User: The target is shikimate kinase from Clostridium.

Target sequence: MKKNIILIGMPGCGKTTLGKSLSKNLNMKFYDLDEYIEKRCNKSIKDIFKDGEEVFRNIESEALREVCKNEGCIIASGGGIIKKQSNIDIMKNSGVVIFIDRPLKNILQDIKIENRPVLNEGKEKLWELYNKRYALYMKSCHYRLENLKDENEALKGLLDIISQHINIFEI

Starting binder: SDADKEKELMEMAEEFREIYRQQKEEAEEEGGDEEAMKEIEEDMSEFAEFFMDIAEEDDLDEETASKLFKIFFN

In silico complex, binder last:
């Protein structure tokens, strides 16, 4: 049974981009969980959220269970996947969880919002929630990849983690 | 106060939405790569969720969450 590789992390951390690149490098099937949810429901994520976050979280958990029944897949999860302990259990039972750690400062720099004056006094709550999520990602993962530079460096780091710590090709 | 927290949060959310709107326009001008457009939309949706979590942590009401949703998706 081949283990899955599940990528978790903040919005903008590179989960989907790195997951696709990893898929090509390892010749493994790739699932973007949000895209899977949209196809499953024939609705956009935003339309599902209109019924409430709890409705979305339940749908997200069911989709995660379905995708995690596959073997040897790469799964990019949504940023809030770690809000429910049952999701963490599902991921760890099906494969290896890798936290794509791109610091919030770097994410804000990527989208050119870091130094905007409107964010100066409001940043405390943004950073407080980020720190709470960071702790959850750290508790939820088997391995952490620092994504401080470009995509090529991050992909190399992912491949190193996989080659050193994960047996994804069982015979 | 709650009103000050709400105003600050709305201003931050509008800045995020405007940045993603500009990124989407730029991607369309560069050929409208469907994959790139989708990634921009996914990032925006995840940040929308993140801002709604901030509102919940500040004990701001459901009307605030509705306003945040409207900023990001309207």
């Amino acid at each position: 049974m081949k283990k899955n590789i599940i990528l978790i992390g903040m919005p903008g951390c590179g989960k989907t981009t790195l997951g696709k690149s990893l898929s090509k490098n390892l010749n493994m099937k790739f699932y973007d969980l949000d895209e899977y949810i949209e196809k499953r429901c024939n609705k956009s994520i935003k339309d599902i959220f209109k019924d409430g976050e709890e409705v979305f979280r339940n749908i997200e958990s069911e989709a995660l269970r379905e995708v995690c029944k596959n073997e040897g897949c790469i799964i990019a999860s949504g940023g809030g996947i770690i809000k429910k302990q049952s999701n963490i259990d599902i991921m760890k039972n099906s494969g290896v969880v890798i936290f794509i750690d791109r610091p919030l400062k770097n994410i804000l720099q990527d989208i050119k919002i870091e130094n905007r004056p409107v964010l100066n006094e409001g940043k405390e709550k943004l950073w407080e929630l980020y720190n709470k999520r960071y702790a959850l990602y750290m508790k939820s993962c088997h391995y952490r990849l620092e994504n401080l530079k470009d995509e090529n460096e991050a992909l190399k780091g992912l491949l190193d983690i996989i080659s050193q710590h994960i047996n994804i090709f069982e015979i | 106060s709650d009103a000050d927290k709400e105003k600050e949060l709305m201003e931050m959310a509008e800045e995020f939405r405007e940045i993603y709107r500009q990124q989407k326009e730029e991607a369309e001008e560069e050929g409208g790569d469907e994959e790139a457009m989708k990634e921009i939309e996914e990032d925006m949706s995840e940040f929308a969720e993140f801002f709604m979590d901030i509102a919940e942590e500040d004990d701001l009401d459901e009307e605030t969450a509705s306003k945040l949703f409207k900023i990001f998706f309207n």

Expert: All structures and changes in binding described here are computed, not measured.

User: What does Q23Y/F73Y do to the binder?

Expert: Predicted binding is essentially unchanged. In helix 1, Y23 rests against target I111, which the glutamine only grazed. In helix 3, Y73 still lies against target K46 but loses the backbone hydrogen bond to it. Gains and losses may cancel, and the starting sequence remains the working design.

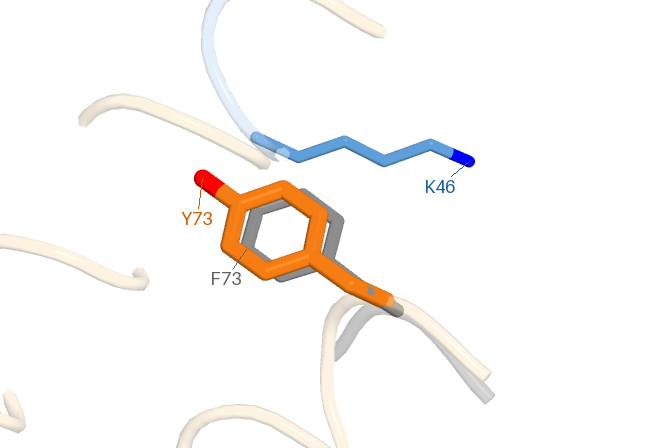
F73Y beside target K46, with the old side chain gray, the new one orange and target residues blue. The close-ups each come from a single predicted structure, whose polar contacts are dashed; the discussion ignores those that don't recur across predictions.

User: How about E8T/E46S/F69W?

Expert: Computed binding holds level, so the variant is set aside. T8 lets go of target G122, and W69 keeps target K50 but not K46. In helix 2, S46 still touches target P11 but gives up the salt bridge to K15 and contacts with G78 and G79. It also removes a negative charge near target D34, which may compensate.

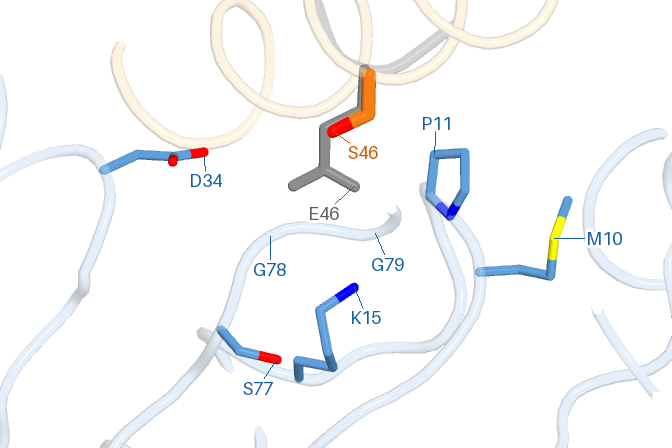
E46S with target P11, K15, D34, G78 and G79.

User: And F16L/E49D?

Expert: The modelled interface improves, and this becomes the working design. The shorter D49 leaves target F49 and stays near E53, but adds salt bridges with K83 and R133 to the one with R57. L16 keeps only L119 from the phenylalanine's broad hydrophobic patch on the target, while binder E15 trades its R116 salt bridge for a hydrogen bond to the V118 backbone. Better charge pairing could explain the gain, though neither swap is tested alone.

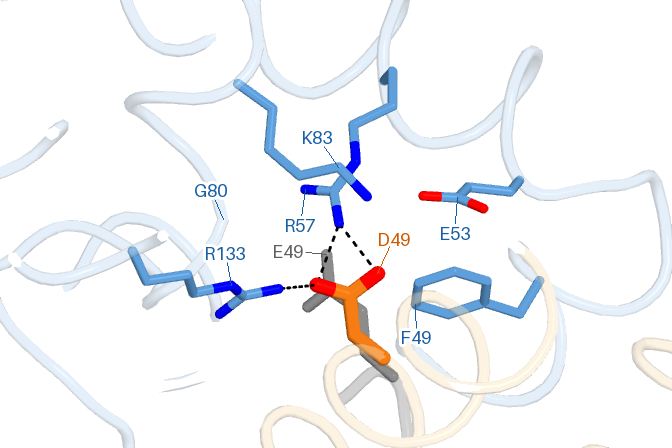
E49D among target F49, E53, R57, K83 and R133.

User: What happens with E8Q/E15Q/F50L?

Expert: Predicted binding is reduced, and the swaps are dropped. Q8 remains marginal, and Q15 preserves the glutamate's contacts, including hydrogen bonds to the backbone of target V118 and L119. The clearest change is in helix 2, where F50 nestles among target M10, L126, L129, Y130 and R133. Leucine picks up P11 but loses L126 and Y130, suggesting that it underfills this pocket.

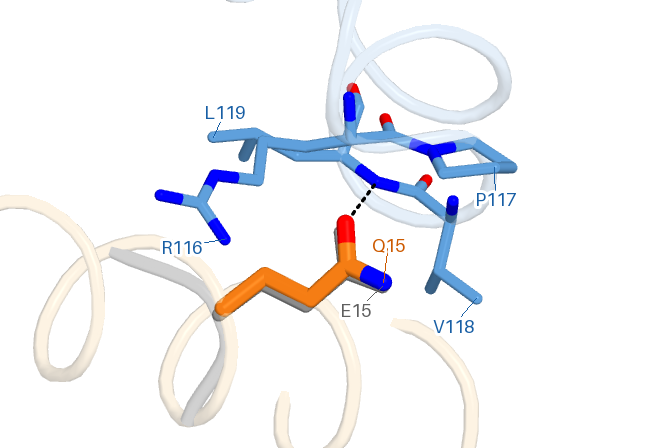
E15Q beside target R116, V118 and L119.

User: What about E8W/E35Q/F50A?

Expert: This variant is predicted to bind more weakly, so the working design stands. W8 reaches target E121 and G122, while Q35 touches target K20 without the former salt bridge. A50 retains only L129 of the target pocket, and binder D53 and I54 lose their hold on that leucine. The emptied pocket is a plausible cause, perhaps alongside the lost charge pair.

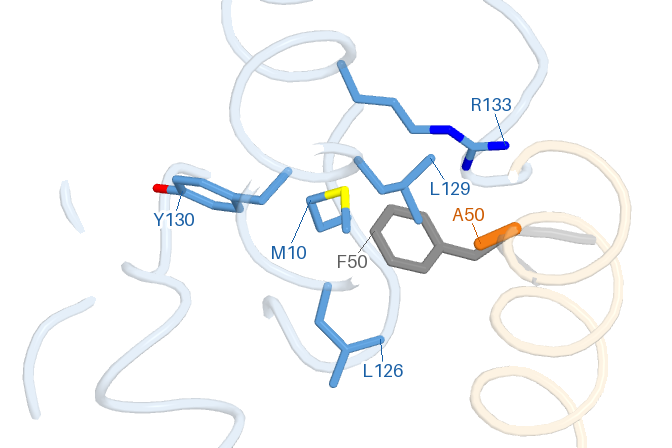
F50A facing target M10, L126, L129, Y130 and R133.

User: Where does D53V/I54M/F73L lead?

Expert: Computed binding goes down sharply, and nothing is kept. Binder D53 forms salt bridges with target K83 and R133, which valine cannot make, and binder F50 also loses R133. M54 shifts from target K125 to L126 while keeping L129, and L73 gains a backbone hydrogen bond to target K46. Leaving those positive charges without the aspartate seems the likeliest cost.

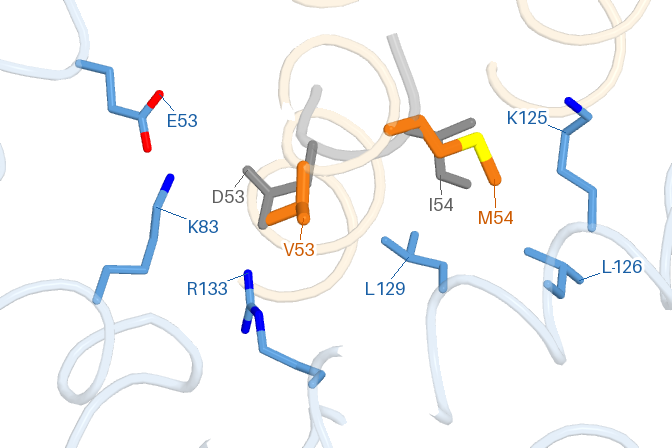
D53V/I54M near target K83, K125, L126, L129 and R133.

User: What comes of E39L/F47W?

Expert: Predicted binding is improved, and both helix 2 swaps join the working design. L39 exchanges a salt bridge with target K20 for contact with T16, whose methyl group may suit a leucine. W47 stays against target P11 but loses I107. Elsewhere, binder E11 meets target V118 and binder I54 reaches target L126. The binder may sit more snugly, but the contacts single out neither swap.

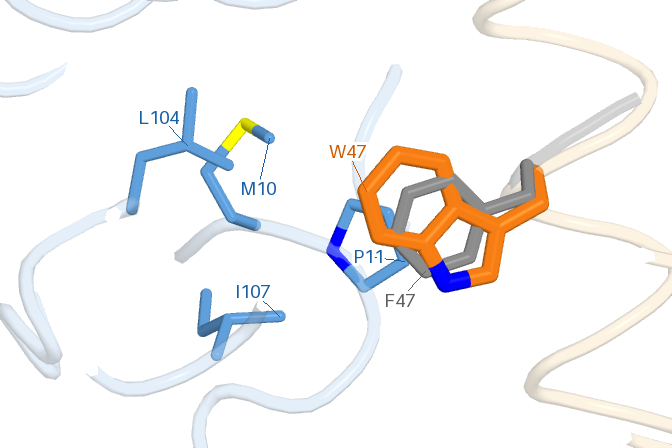
F47W with target M10, P11, L104 and I107.

User: And K38L/E42D?

Expert: There is no clear change in computed binding, so neither is adopted. L38 forfeits a salt bridge to target E38 and only brushes target E35. D42 keeps a negative charge beside target D32 and D34. That salt bridge appears dispensable, perhaps because exposed charge pairs compete with water.

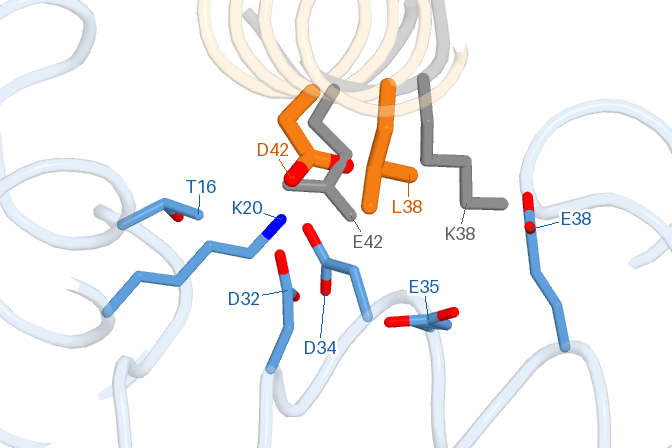
K38L/E42D opposite target D32, D34, E35 and E38.

User: How does E15H/D53H fare?

Expert: The modelled interface deteriorates, and the variant is discarded. H15 hydrogen-bonds to target R116 and touches I113, but abandons the V118 and L119 backbone. H53 has a hydrogen bond to target R133 in place of salt bridges to K83 and R133. As with valine, losing the negative charge at 53 may be what hurts.

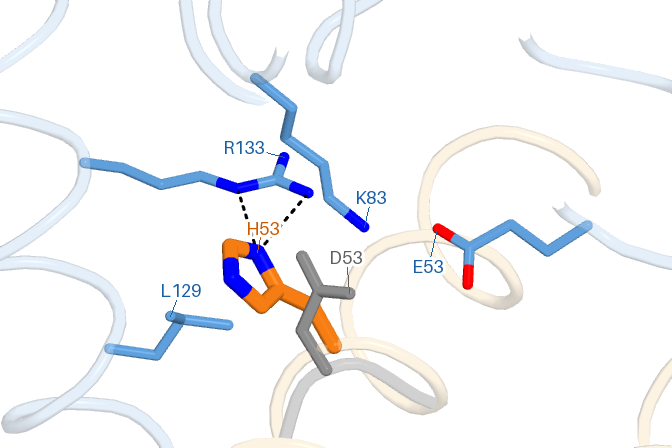
D53H among target E53, K83, L129 and R133.

User: What does E15K/E57D do?

Expert: Predicted binding stays about the same, as does the working design. K15 leaves target R116, V118 and L119 for I113, while binder E8, L9 and M12 find new contacts along target G122 to K125. D57 pairs with target K125 instead of K132, close to the acidic E128. Helix 1 seems able to settle in more than one way.

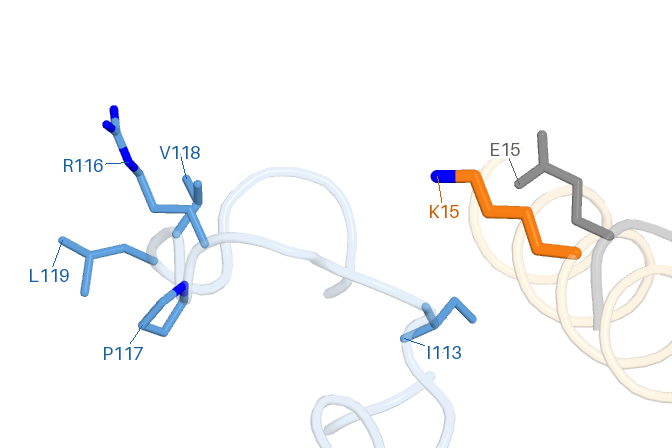
E15K near target I113, R116, V118 and L119.

User: What about L16F/E42K?

Expert: Computed binding hardly moves, and the swaps are not retained. The restored F16 contacts target L108, I111 and I113 rather than L119, and binder E15 returns from its backbone hydrogen bonds to the R116 salt bridge. K42 turns repulsion from target D32 into a salt bridge and hydrogen-bonds to T16. That looks favorable, yet the pair yields no net gain.

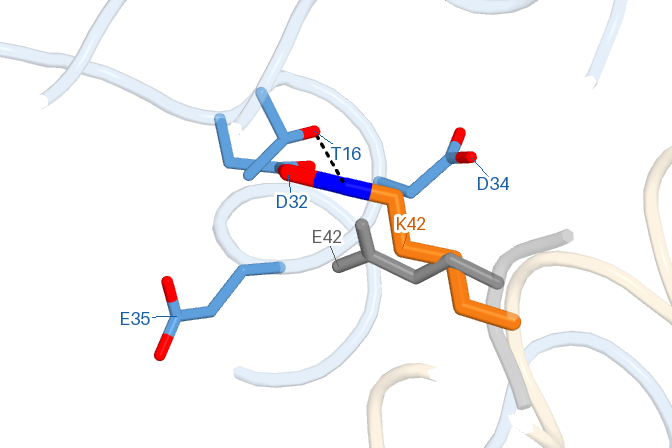
E42K with target T16, D32 and D34.

User: And E8N/E25K/M52Y?

Expert: The variant is predicted to bind more tightly and becomes the working design. In helix 2, Y52 lies against target F49 and E53, where methionine only skimmed F49. N8 loses target K125 and just grazes V118, and position 25 has no lasting contact before or after. The aromatic contact is the most visible explanation, although the other swaps also make the binder less negative and could contribute.

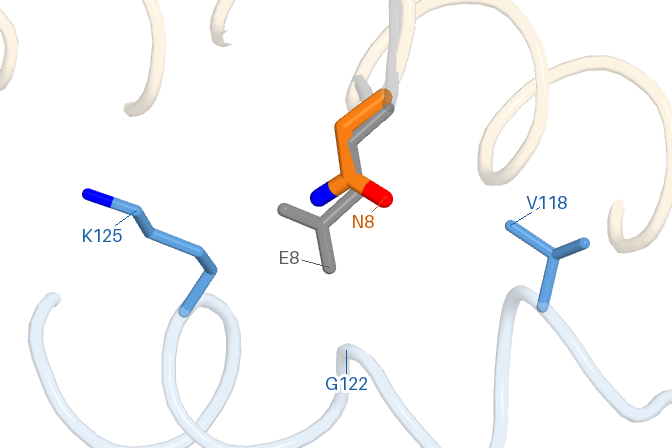
E8N near target V118, G122 and K125.

User: How about M12L/E62P/F69Y?

Expert: Predicted binding is unchanged, so the working design carries on. L12 keeps target L119, G122 and L126, exchanging V118 for K123. Position 62 stays clear of the target, and Y69 meets target K46 and F49 just as phenylalanine does. Similar side chains seem to do similar jobs here.

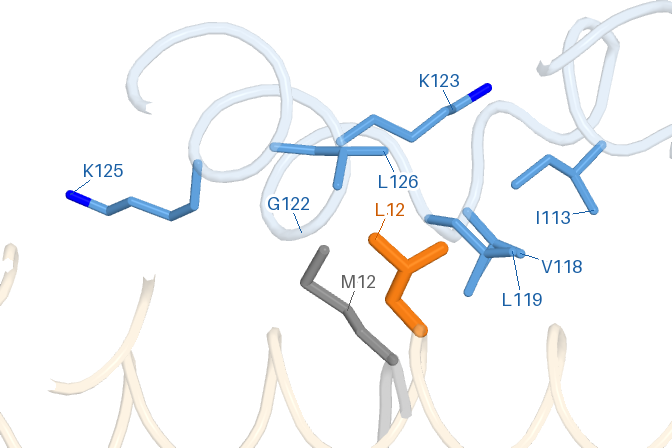
M12L among target V118, L119, G122, K123 and L126.

User: What happens with E42K/T64V?

Expert: The modelled interface is no better or worse, and neither swap is kept. K42 forms salt bridges with target D32 and D34 but loses the glutamate's hydrogen bond to T16. Position 64 makes no stable contact either way. Matching this acidic patch again brings no evident benefit, and the contacts do not fully explain why.

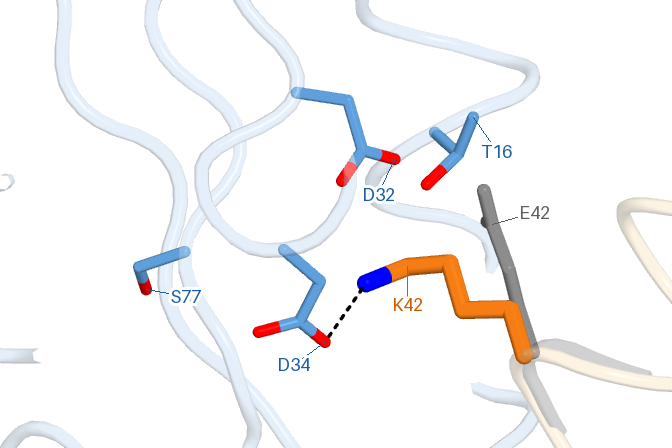
E42K facing target T16, D32 and D34.

User: And E11W/F50E/E57D?

Expert: Computed binding falls steeply, and the variant is set aside. W11 still touches target V118, and D57 keeps the salt bridge to target K132. E50 pairs with target R133 and touches P11 and L129, but loses M10, L126 and Y130. Putting a charge in this largely hydrophobic pocket probably costs much more than the salt bridge returns.

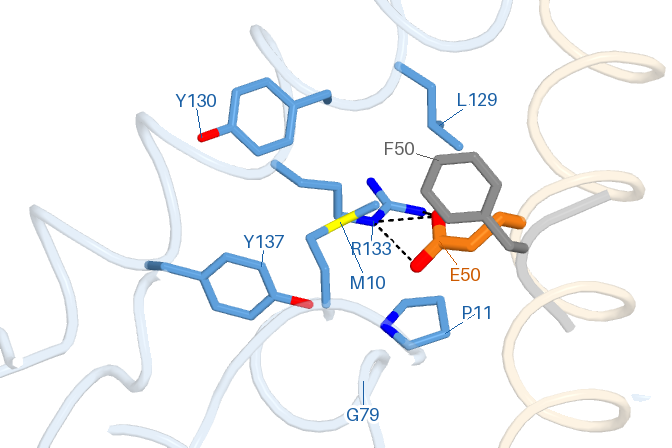
F50E with target M10, P11, L129, Y130 and R133.

User: Which design is best overall, and what does this target want?

Expert: The best carries E8N/F16L/E25K/E39L/F47W/E49D/M52Y. Its predicted binding is far better than the starting binder's, and its interface is modelled with confidence.

Final binder: SDADKEKNLMEMAEELREIYRQQKKEAEEEGGDEEAMKLIEEDMSEWADFFYDIAEEDDLDEETASKLFKIFFN

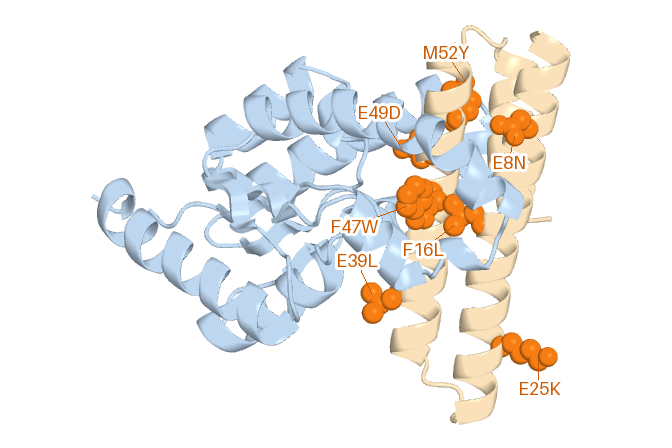
The final complex, with the target pale blue, the binder pale orange and changed side chains as orange spheres.

The predictions favor an interface centered on binder helix 2, with phenylalanine at 50 filling the pocket of target M10, L126, L129 and Y130, and aspartate at 53 pairing with target K83 and R133. Every variant replacing either loses computed binding, though always with other swaps present.

Around that core, they favor a short acid at 49 near target R57, tyrosine at 52 against target F49, tryptophan at 47 on target P11 and leucine at 39 by target T16, each adopted as part of a group. Helix 1 appears more tolerant, with hydrophobic residues at 12 and 16 lying along target L119 and its neighbors, while aromatics at 69 and 73 in helix 3 cover target K46.

The changes to avoid are a smaller or charged residue at 50 and loss of the negative charge at 53. Extra salt bridges do not reliably help, as lysine at 42 brings no predicted gain in either variant.